Engineer: The target is Cmr5, a bacterial CRISPR type III-B/RAMP module-associated protein: MKNLDYFAAKSGQKILAALESMDKKELEKLINDILLVLHGNGVYACILYLYAREKKKTETAEKLAKEMLGSVRESLGIDFEDLNEKMNNPEDVLRVVNEKICNNTGSLFLVKDLWERTLVYARYGAKAKVKN

The starting design is a 77-residue minibinder: NSAEEEALAEHNRKAKEAAIKFLKEALKEDDDDDAEAILDLIKELKNAKDDDPEEVLKLMIKVLRKLIELAEKEEKQ

Predicted complex (target, then binder):
Amino acid sequence: MKNLDYFAAKSGQKILAALESMDKKELEKLINDILLVLHGNGVYACILYLYAREKKKTETAEKLAKEMLGSVRESLGIDFEDLNEKMNNPEDVLRVVNEKICNNTGSLFLVKDLWERTLVYARYGAKAKVKN
Amino acid sequence: NSAEEEALAEHNRKAKEAAIKFLKEALKEDDDDDAEAILDLIKELKNAKDDDPEEVLKLMIKVLRKLIELAEKEEKQ
């Protein structure tokens, strides 16, 4: 099994690439806000936040969810059948997260750790970004 | 195994706290037409059992639907 930190750094870079057109300060704030929800309220709350309160929200939330869930699949081998189709339906994403991640403490704590590291790496990358 | 069940219930409790927080923020910004529905969801969240994952999922989906609906109204303004 590959190092969890390797996958976090990789997914952090993918998030930065997917959101490269976003303003630097806006990106830093978004990443910080998500990280605070994830750290304080957990994985389930994080997904709820991604889809619920983002203006112009579907595209940004889908990009973040895609990279974050993709990293879980790559690092932990968890199968999210029809993942690409689910990204367009926030309810399906919540259901999958509940069924595949939040159903046991092993996957729950590993995914929380993975996503926290991912967002920290993305935040460092956002801070290093040249101002648009 | 009781310890695992408690940890999962605690995670559900924290998720409900976040949902209530998001709904309360929405209540401050929305008109009276939505206030009753938001308050009813908050009550449902407070009454839901943390160790019932299907009930928690069902409520989170209701919260998600409501928050997306409210965000779409605000966007049209």

How does it sit?

Analyst: Every structure and binding change here is a computed prediction, not an observation. The binder's first helix runs past the target's Thr105, Tyr44, Asn41 and Leu48. Its third helix lays hydrophobic side chains against Tyr44, Leu48 and Leu94, while binder Arg65 and Glu74 form salt bridges with target Glu91 and Lys55.

Engineer: Explain what Asn12Met, Ala19Gln and Glu72Pro together do to binding.

Analyst: They are predicted to impair it severely, leaving no reliable bound arrangement. Originally, binder Asn12 and Ala19 only graze the target's Tyr44 and Leu48, and Glu72 has no steady partner. Proline could disrupt the third helix and glutamine could crowd Leu48, but the effects can't be separated.

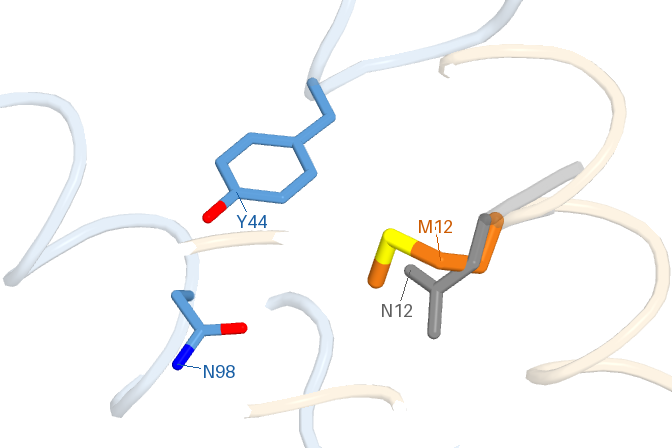
Asn12Met laid onto the starting pose near target Tyr44 and Asn98, with the old side chain gray, the new one orange and target residues blue. Dashes in these pictures mark polar contacts in a single prediction; the text counts only contacts that most of the models share.

Engineer: Claim: the Glu4Thr variant binds better than the starting design. Agree or disagree?

Analyst: Disagree; it is predicted to bind worse. Binder Glu4 hydrogen-bonds to target Thr105, including its backbone. Threonine still touches that residue but loses the hydrogen bonding, probably for lack of reach.

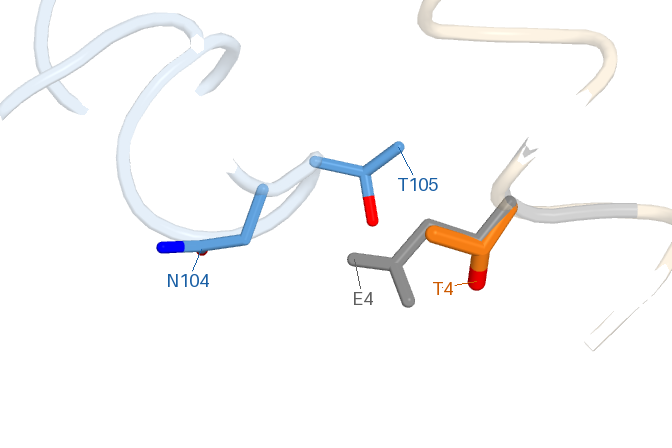
Glu4Thr beside target Asn104 and Thr105.

Engineer: Is binding lower or higher after Ala71Lys?

Analyst: Neither; the prediction is essentially the same. Binder Ala71 has no steady contact, whereas lysine hydrogen-bonds to the backbone of target Tyr51 and Glu54 and touches Ala52, Glu54 and Lys55. The contacts don't explain the lack of gain. The starting design remains the current lead.

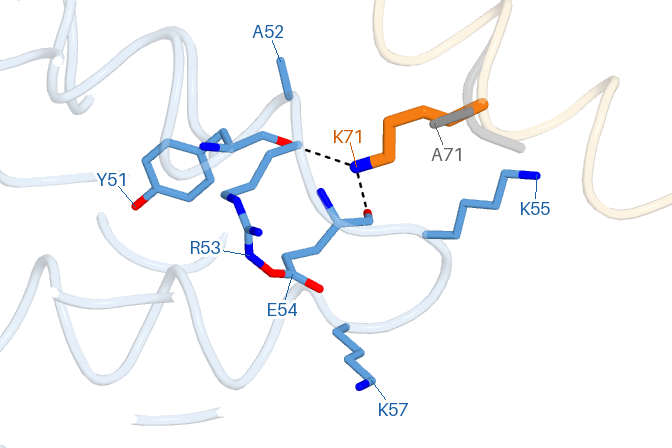
Ala71Lys near target Tyr51, Ala52, Glu54 and Lys55.

Engineer: Where does a variant with Leu57Ile, Ile61Leu and Val63Thr land relative to the current lead?

Analyst: Above it in predicted binding, so all three carry forward. Binder Ile57 keeps the target's Tyr44, Leu94 and Asn98 but releases Arg95. Leu61 adds Leu94 to its contacts with Glu91 and Arg95, and Thr63 meets Leu48 as valine does. Elsewhere, binder Ala7 and Ile68 reach target Phe109 and Pro90, while Val56 leaves Tyr44. The hydrophobic face may fit more snugly, though no single substitution can take the credit.

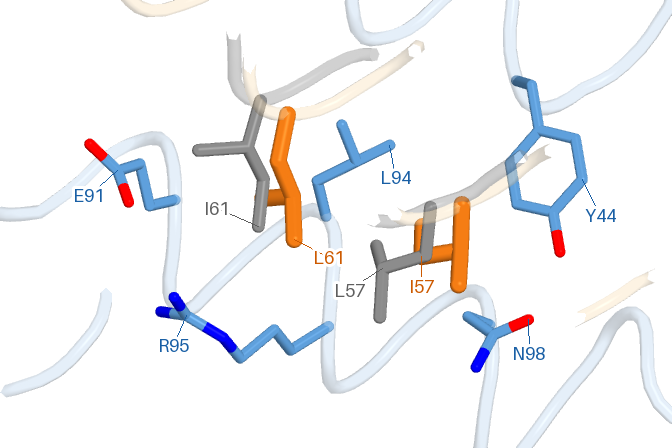
Leu57Ile and Ile61Leu among target Tyr44, Glu91, Leu94, Arg95 and Asn98.

Engineer: What do Glu4Thr, Ala19Asn and Leu67Val do to binding?

Analyst: Predicted binding falls sharply, with no dependable placement. In the current lead, Glu4 bonds to target Thr105, Ala19 brushes Leu48, and Leu67 rests on Leu48 and Ala52. Glu4Thr is unfavorable alone; a bulkier residue at 19 and a shorter one at 67 may compound that.

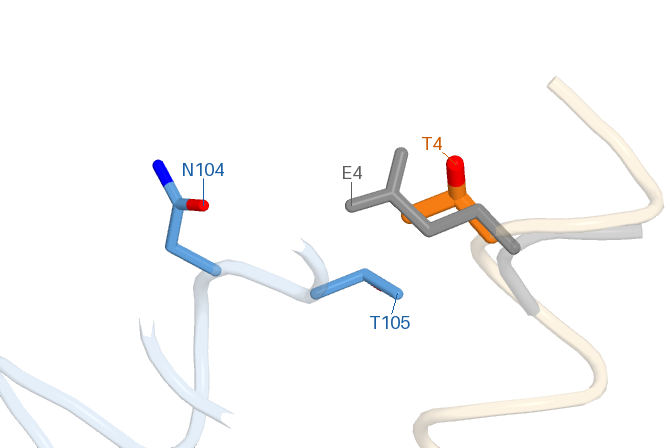
Glu4Thr next to target Asn104 and Thr105.

Engineer: Claim: Ala19Thr alone improves on the current lead. Agree?

Analyst: No, it is predicted to bind far worse. Threonine presses on target Leu48, which alanine only brushes. Meanwhile binder Phe22 loses Val37, His11 trades Val43 for Cys102, and Glu4 loses its hydrogen bond to the Thr105 backbone. I infer that the space is tight and a branched side chain shifts the first helix.

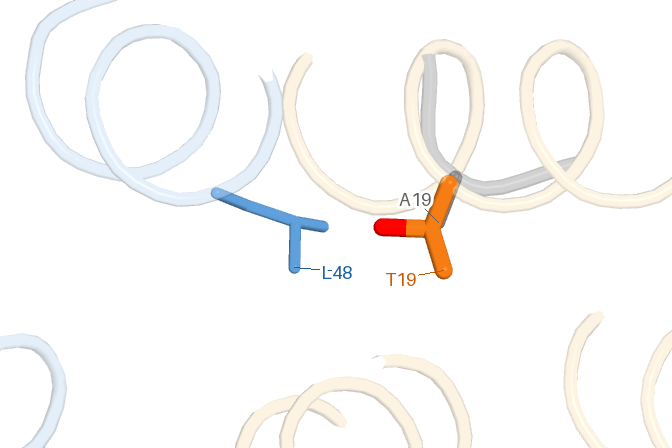
Ala19Thr beside target Leu48.

Engineer: Is binding lower or higher with Glu4Met, Ala19Ser and Phe22Met?

Analyst: Much lower in the prediction, and the binder has no clear seat. Methionine cannot reproduce Glu4's hydrogen bonding to target Thr105, serine puts a hydroxyl near hydrophobic Leu48, and Met22 lacks the ring that lies against Val37, Leu48 and Tyr49. Any of these could contribute.

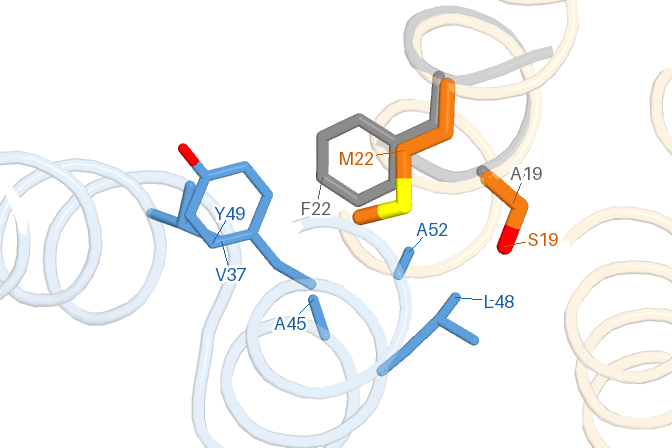
Phe22Met and Ala19Ser near target Val37, Leu48 and Tyr49.

Engineer: Where does the combination of Ala18Gln, Phe22Tyr and Arg65His land?

Analyst: Far below the current lead in predicted binding, without a trustworthy complex to inspect. Glutamine may crowd target Asn41, where Ala18 sits. Tyrosine adds a hydroxyl to Phe22's largely hydrophobic site, and mostly neutral histidine is a poor replacement for Arg65 opposite Glu91. The cause remains unresolved.

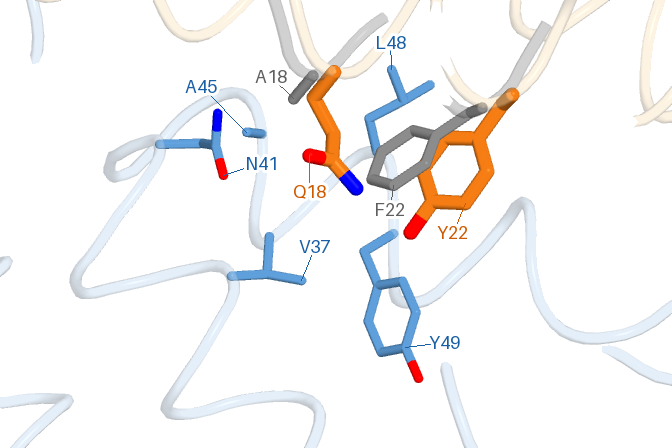
Phe22Tyr and Ala18Gln near target Val37, Asn41, Leu48 and Tyr49.

Engineer: Explain what Asn1Ser does.

Analyst: It leaves predicted binding about unchanged. Neither side chain holds a contact with the target from this terminal position, and the current lead stays.

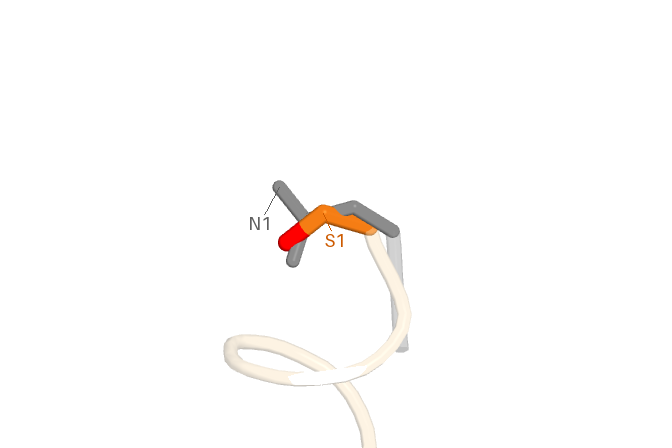
Asn1Ser, with no target residue close enough to draw.

Engineer: Claim: the Leu8Met variant is the better binder. Agree or disagree?

Analyst: Disagree; they are predicted to be about equal. Methionine keeps leucine's contacts with target Asn104 and Thr105 and adds Leu108, and binder Glu29 pairs with Lys55. However, Glu4 loses its bond to the Thr105 backbone, and His11 loses Gly42 and Val43. Gains and losses may cancel. Leu8 stays.

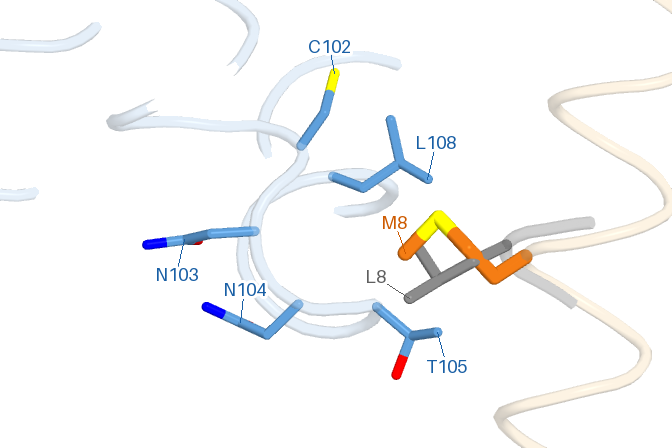
Leu8Met near target Asn104, Thr105 and Leu108.

Engineer: Do Glu4Asp, Ile57Leu and Arg65Asn lower or raise binding?

Analyst: They lower it, according to the prediction. Asp4 still hydrogen-bonds to target Thr105, but no longer to its backbone. Leu57 keeps Tyr44 and Asn98 while losing Leu94, and Asn65 merely skims Glu91 in place of a salt bridge. Each is a plausible cost, apparently not offset by binder His11's new hydrogen bond to the Tyr44 backbone.

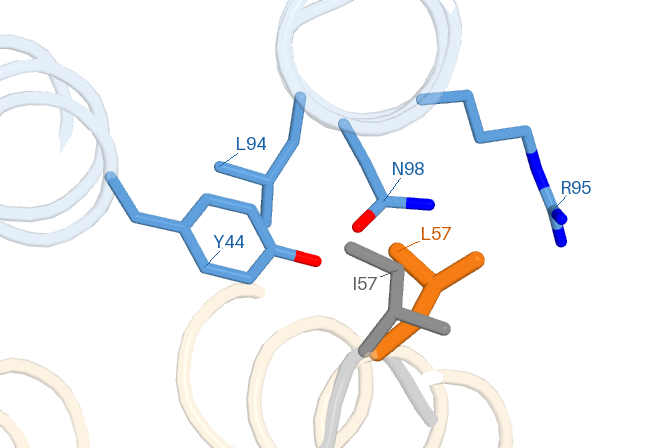
Ile57Leu among target Tyr44, Leu94, Arg95 and Asn98.

Engineer: Where does Arg65Glu land?

Analyst: Far below the current lead in computed binding. Binder Arg65 lies against target Glu91 and pairs with its charge, despite the positive Arg95 nearby. Glutamate holds no steady contact, and binder Leu64 also loses Glu91. Exchanging attraction for likely repulsion would account for the drop.

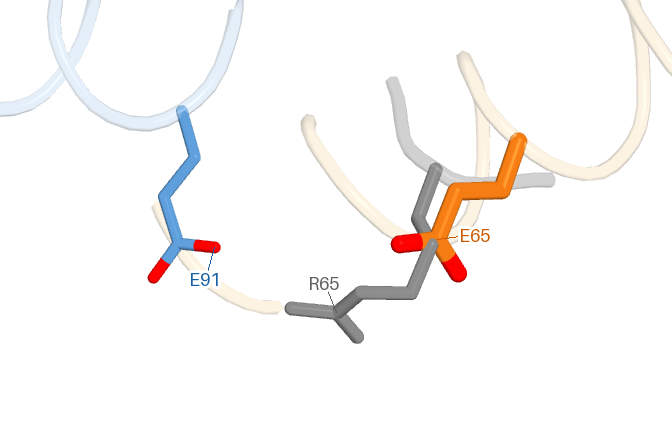
Arg65Glu opposite target Glu91.

Engineer: What does Ala71Lys do in the current lead?

Analyst: It enhances predicted binding and is carried forward. Here alanine touches target Lys55, while lysine rests against Ala52 and hydrogen-bonds to the backbone of Tyr51 and Glu54. Its amino group suits carbonyls exposed at the end of a helix. Target Arg53 also gains a contact with binder Phe22 and salt bridges with Glu25 and Glu29. Those additions are absent when the starting design takes this substitution, which may explain the different outcome.

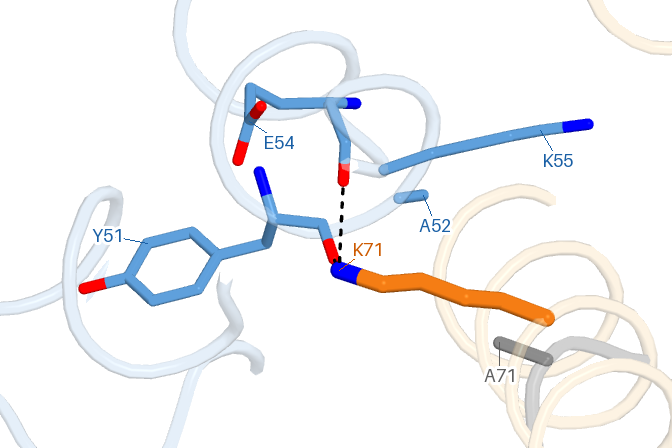
Ala71Lys beside target Tyr51, Ala52, Glu54 and Lys55.

Engineer: Claim: Leu8Tyr, Glu29Ile and Lys71Ala make a better binder. Agree?

Analyst: No, predicted binding is far worse, and no credible docking emerges. Ile29 cannot form glutamate's salt bridges with target Arg53 and Lys55, and Ala71 cannot supply lysine's hydrogen bonds. Tyrosine may also be too bulky where Leu8 meets Asn104 and Thr105. Their individual shares are unknown.

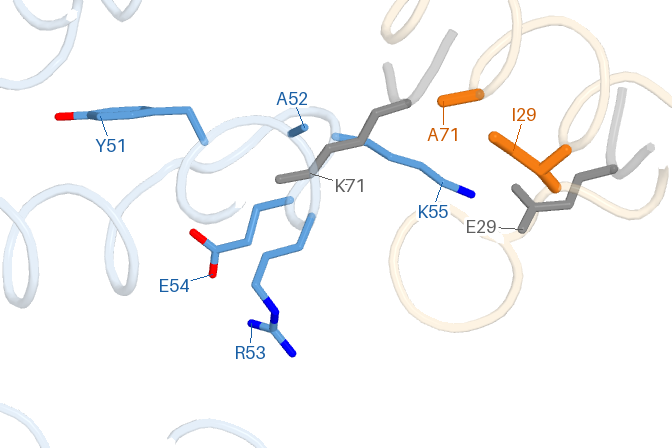
Lys71Ala and Glu29Ile near target Tyr51, Arg53, Glu54 and Lys55.

Engineer: Is binding lower or higher after Arg65Tyr?

Analyst: It is predicted to be much lower. Tyrosine only grazes target Asn89, Pro90 and Glu91, with no salt bridge. Farther away, binder Phe22, Glu25 and Glu29 all lose Arg53, although the third helix gains some hydrophobic contacts. Together with the glutamate result, this suggests that position 65 needs positive charge, which bulk cannot replace.

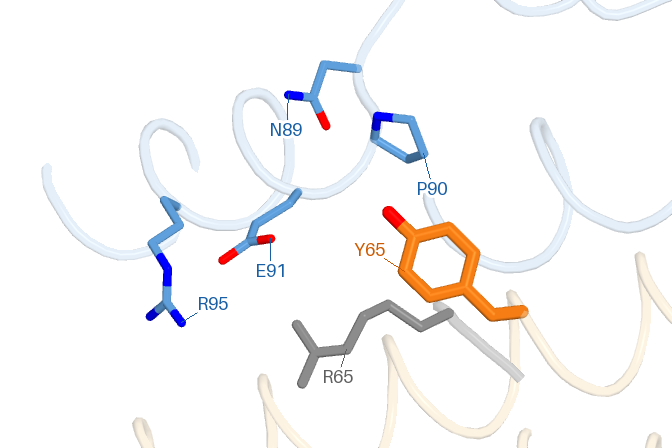
Arg65Tyr near target Asn89, Pro90, Glu91 and Arg95.

Engineer: Where does Phe22Trp land?

Analyst: On par in the prediction, so Phe22 stays. Tryptophan keeps the target's Val37, Leu48, Tyr49 and Arg53 and adds Ala45, while binder Glu29 loses its pairing with Arg53. The site seems to accept a larger ring without rewarding it.

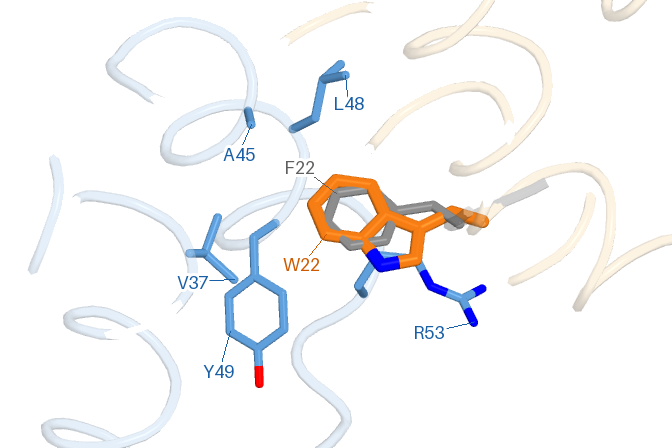
Phe22Trp among target Val37, Ala45, Leu48, Tyr49 and Arg53.

Engineer: Explain what Glu4Ser, Phe22Ile and Glu25Asp do.

Analyst: They impair predicted binding. Ser4 hydrogen-bonds to target Thr105 but misses its backbone. Ile22 keeps Leu48 and Tyr49 and gains Ala52, yet loses Val37 and Arg53. Asp25 gives up the salt bridge to Arg53, as does binder Glu29. All three replacements are shorter, so lost reach is a plausible shared cause.

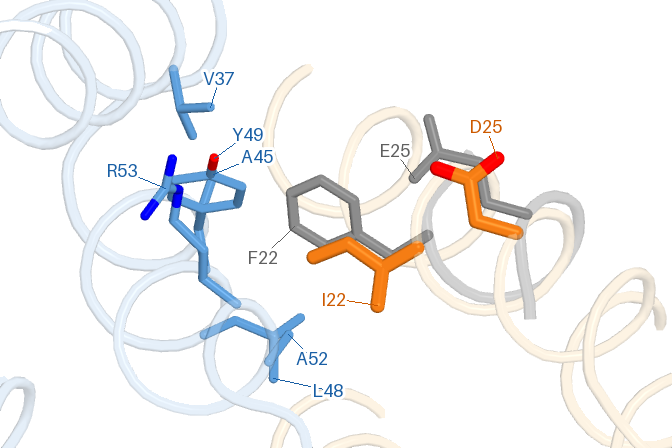
Phe22Ile and Glu25Asp near target Val37, Leu48, Tyr49 and Arg53.

Engineer: Which design is best overall?

Analyst: The one carrying Leu57Ile, Ile61Leu, Val63Thr and Ala71Lys. It has a confidently modelled interface and is predicted to bind far better than the start.

Its sequence is: NSAEEEALAEHNRKAKEAAIKFLKEALKEDDDDDAEAILDLIKELKNAKDDDPEEVIKLMLKTLRKLIELKEKEEKQ

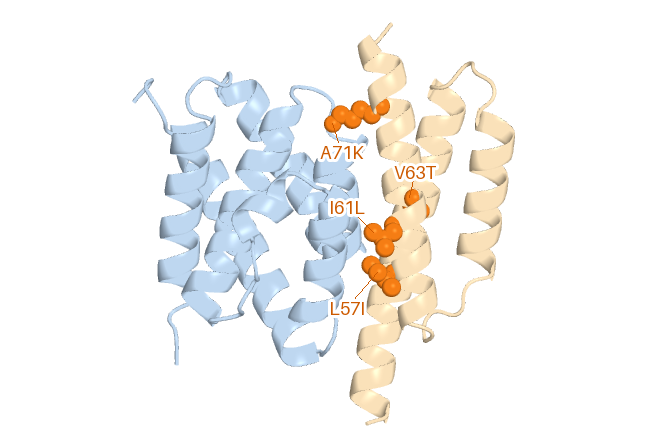
The whole final complex, with the target pale blue, the binder pale orange and side chains that differ from the start as orange spheres.

Engineer: What does this target want from a binder?

Analyst: The predictions favor a hydrophobic center with charged edges. Binder Ile57, Met60, Leu61 and Leu64 cover the target's Tyr44, Leu48 and Leu94, and phenylalanine or tryptophan at 22 spans Val37 to Arg53. Binder His11 and Lys14 hydrogen-bond at target Val43 and Asn41, though neither position is varied here.

At the edges, they favor binder Glu4 reaching the Thr105 backbone, Arg65 facing Glu91, and Lys71 bonding to the Tyr51 and Glu54 backbone, alongside acidic residues at 25, 29 and 74 facing Arg53 and Lys55. Position 8 accepts leucine or methionine, and position 19 does best as alanine.

The predictions argue against shortening Glu4, removing the positive charge at 65 or enlarging Ala19, even though it hardly touches the target.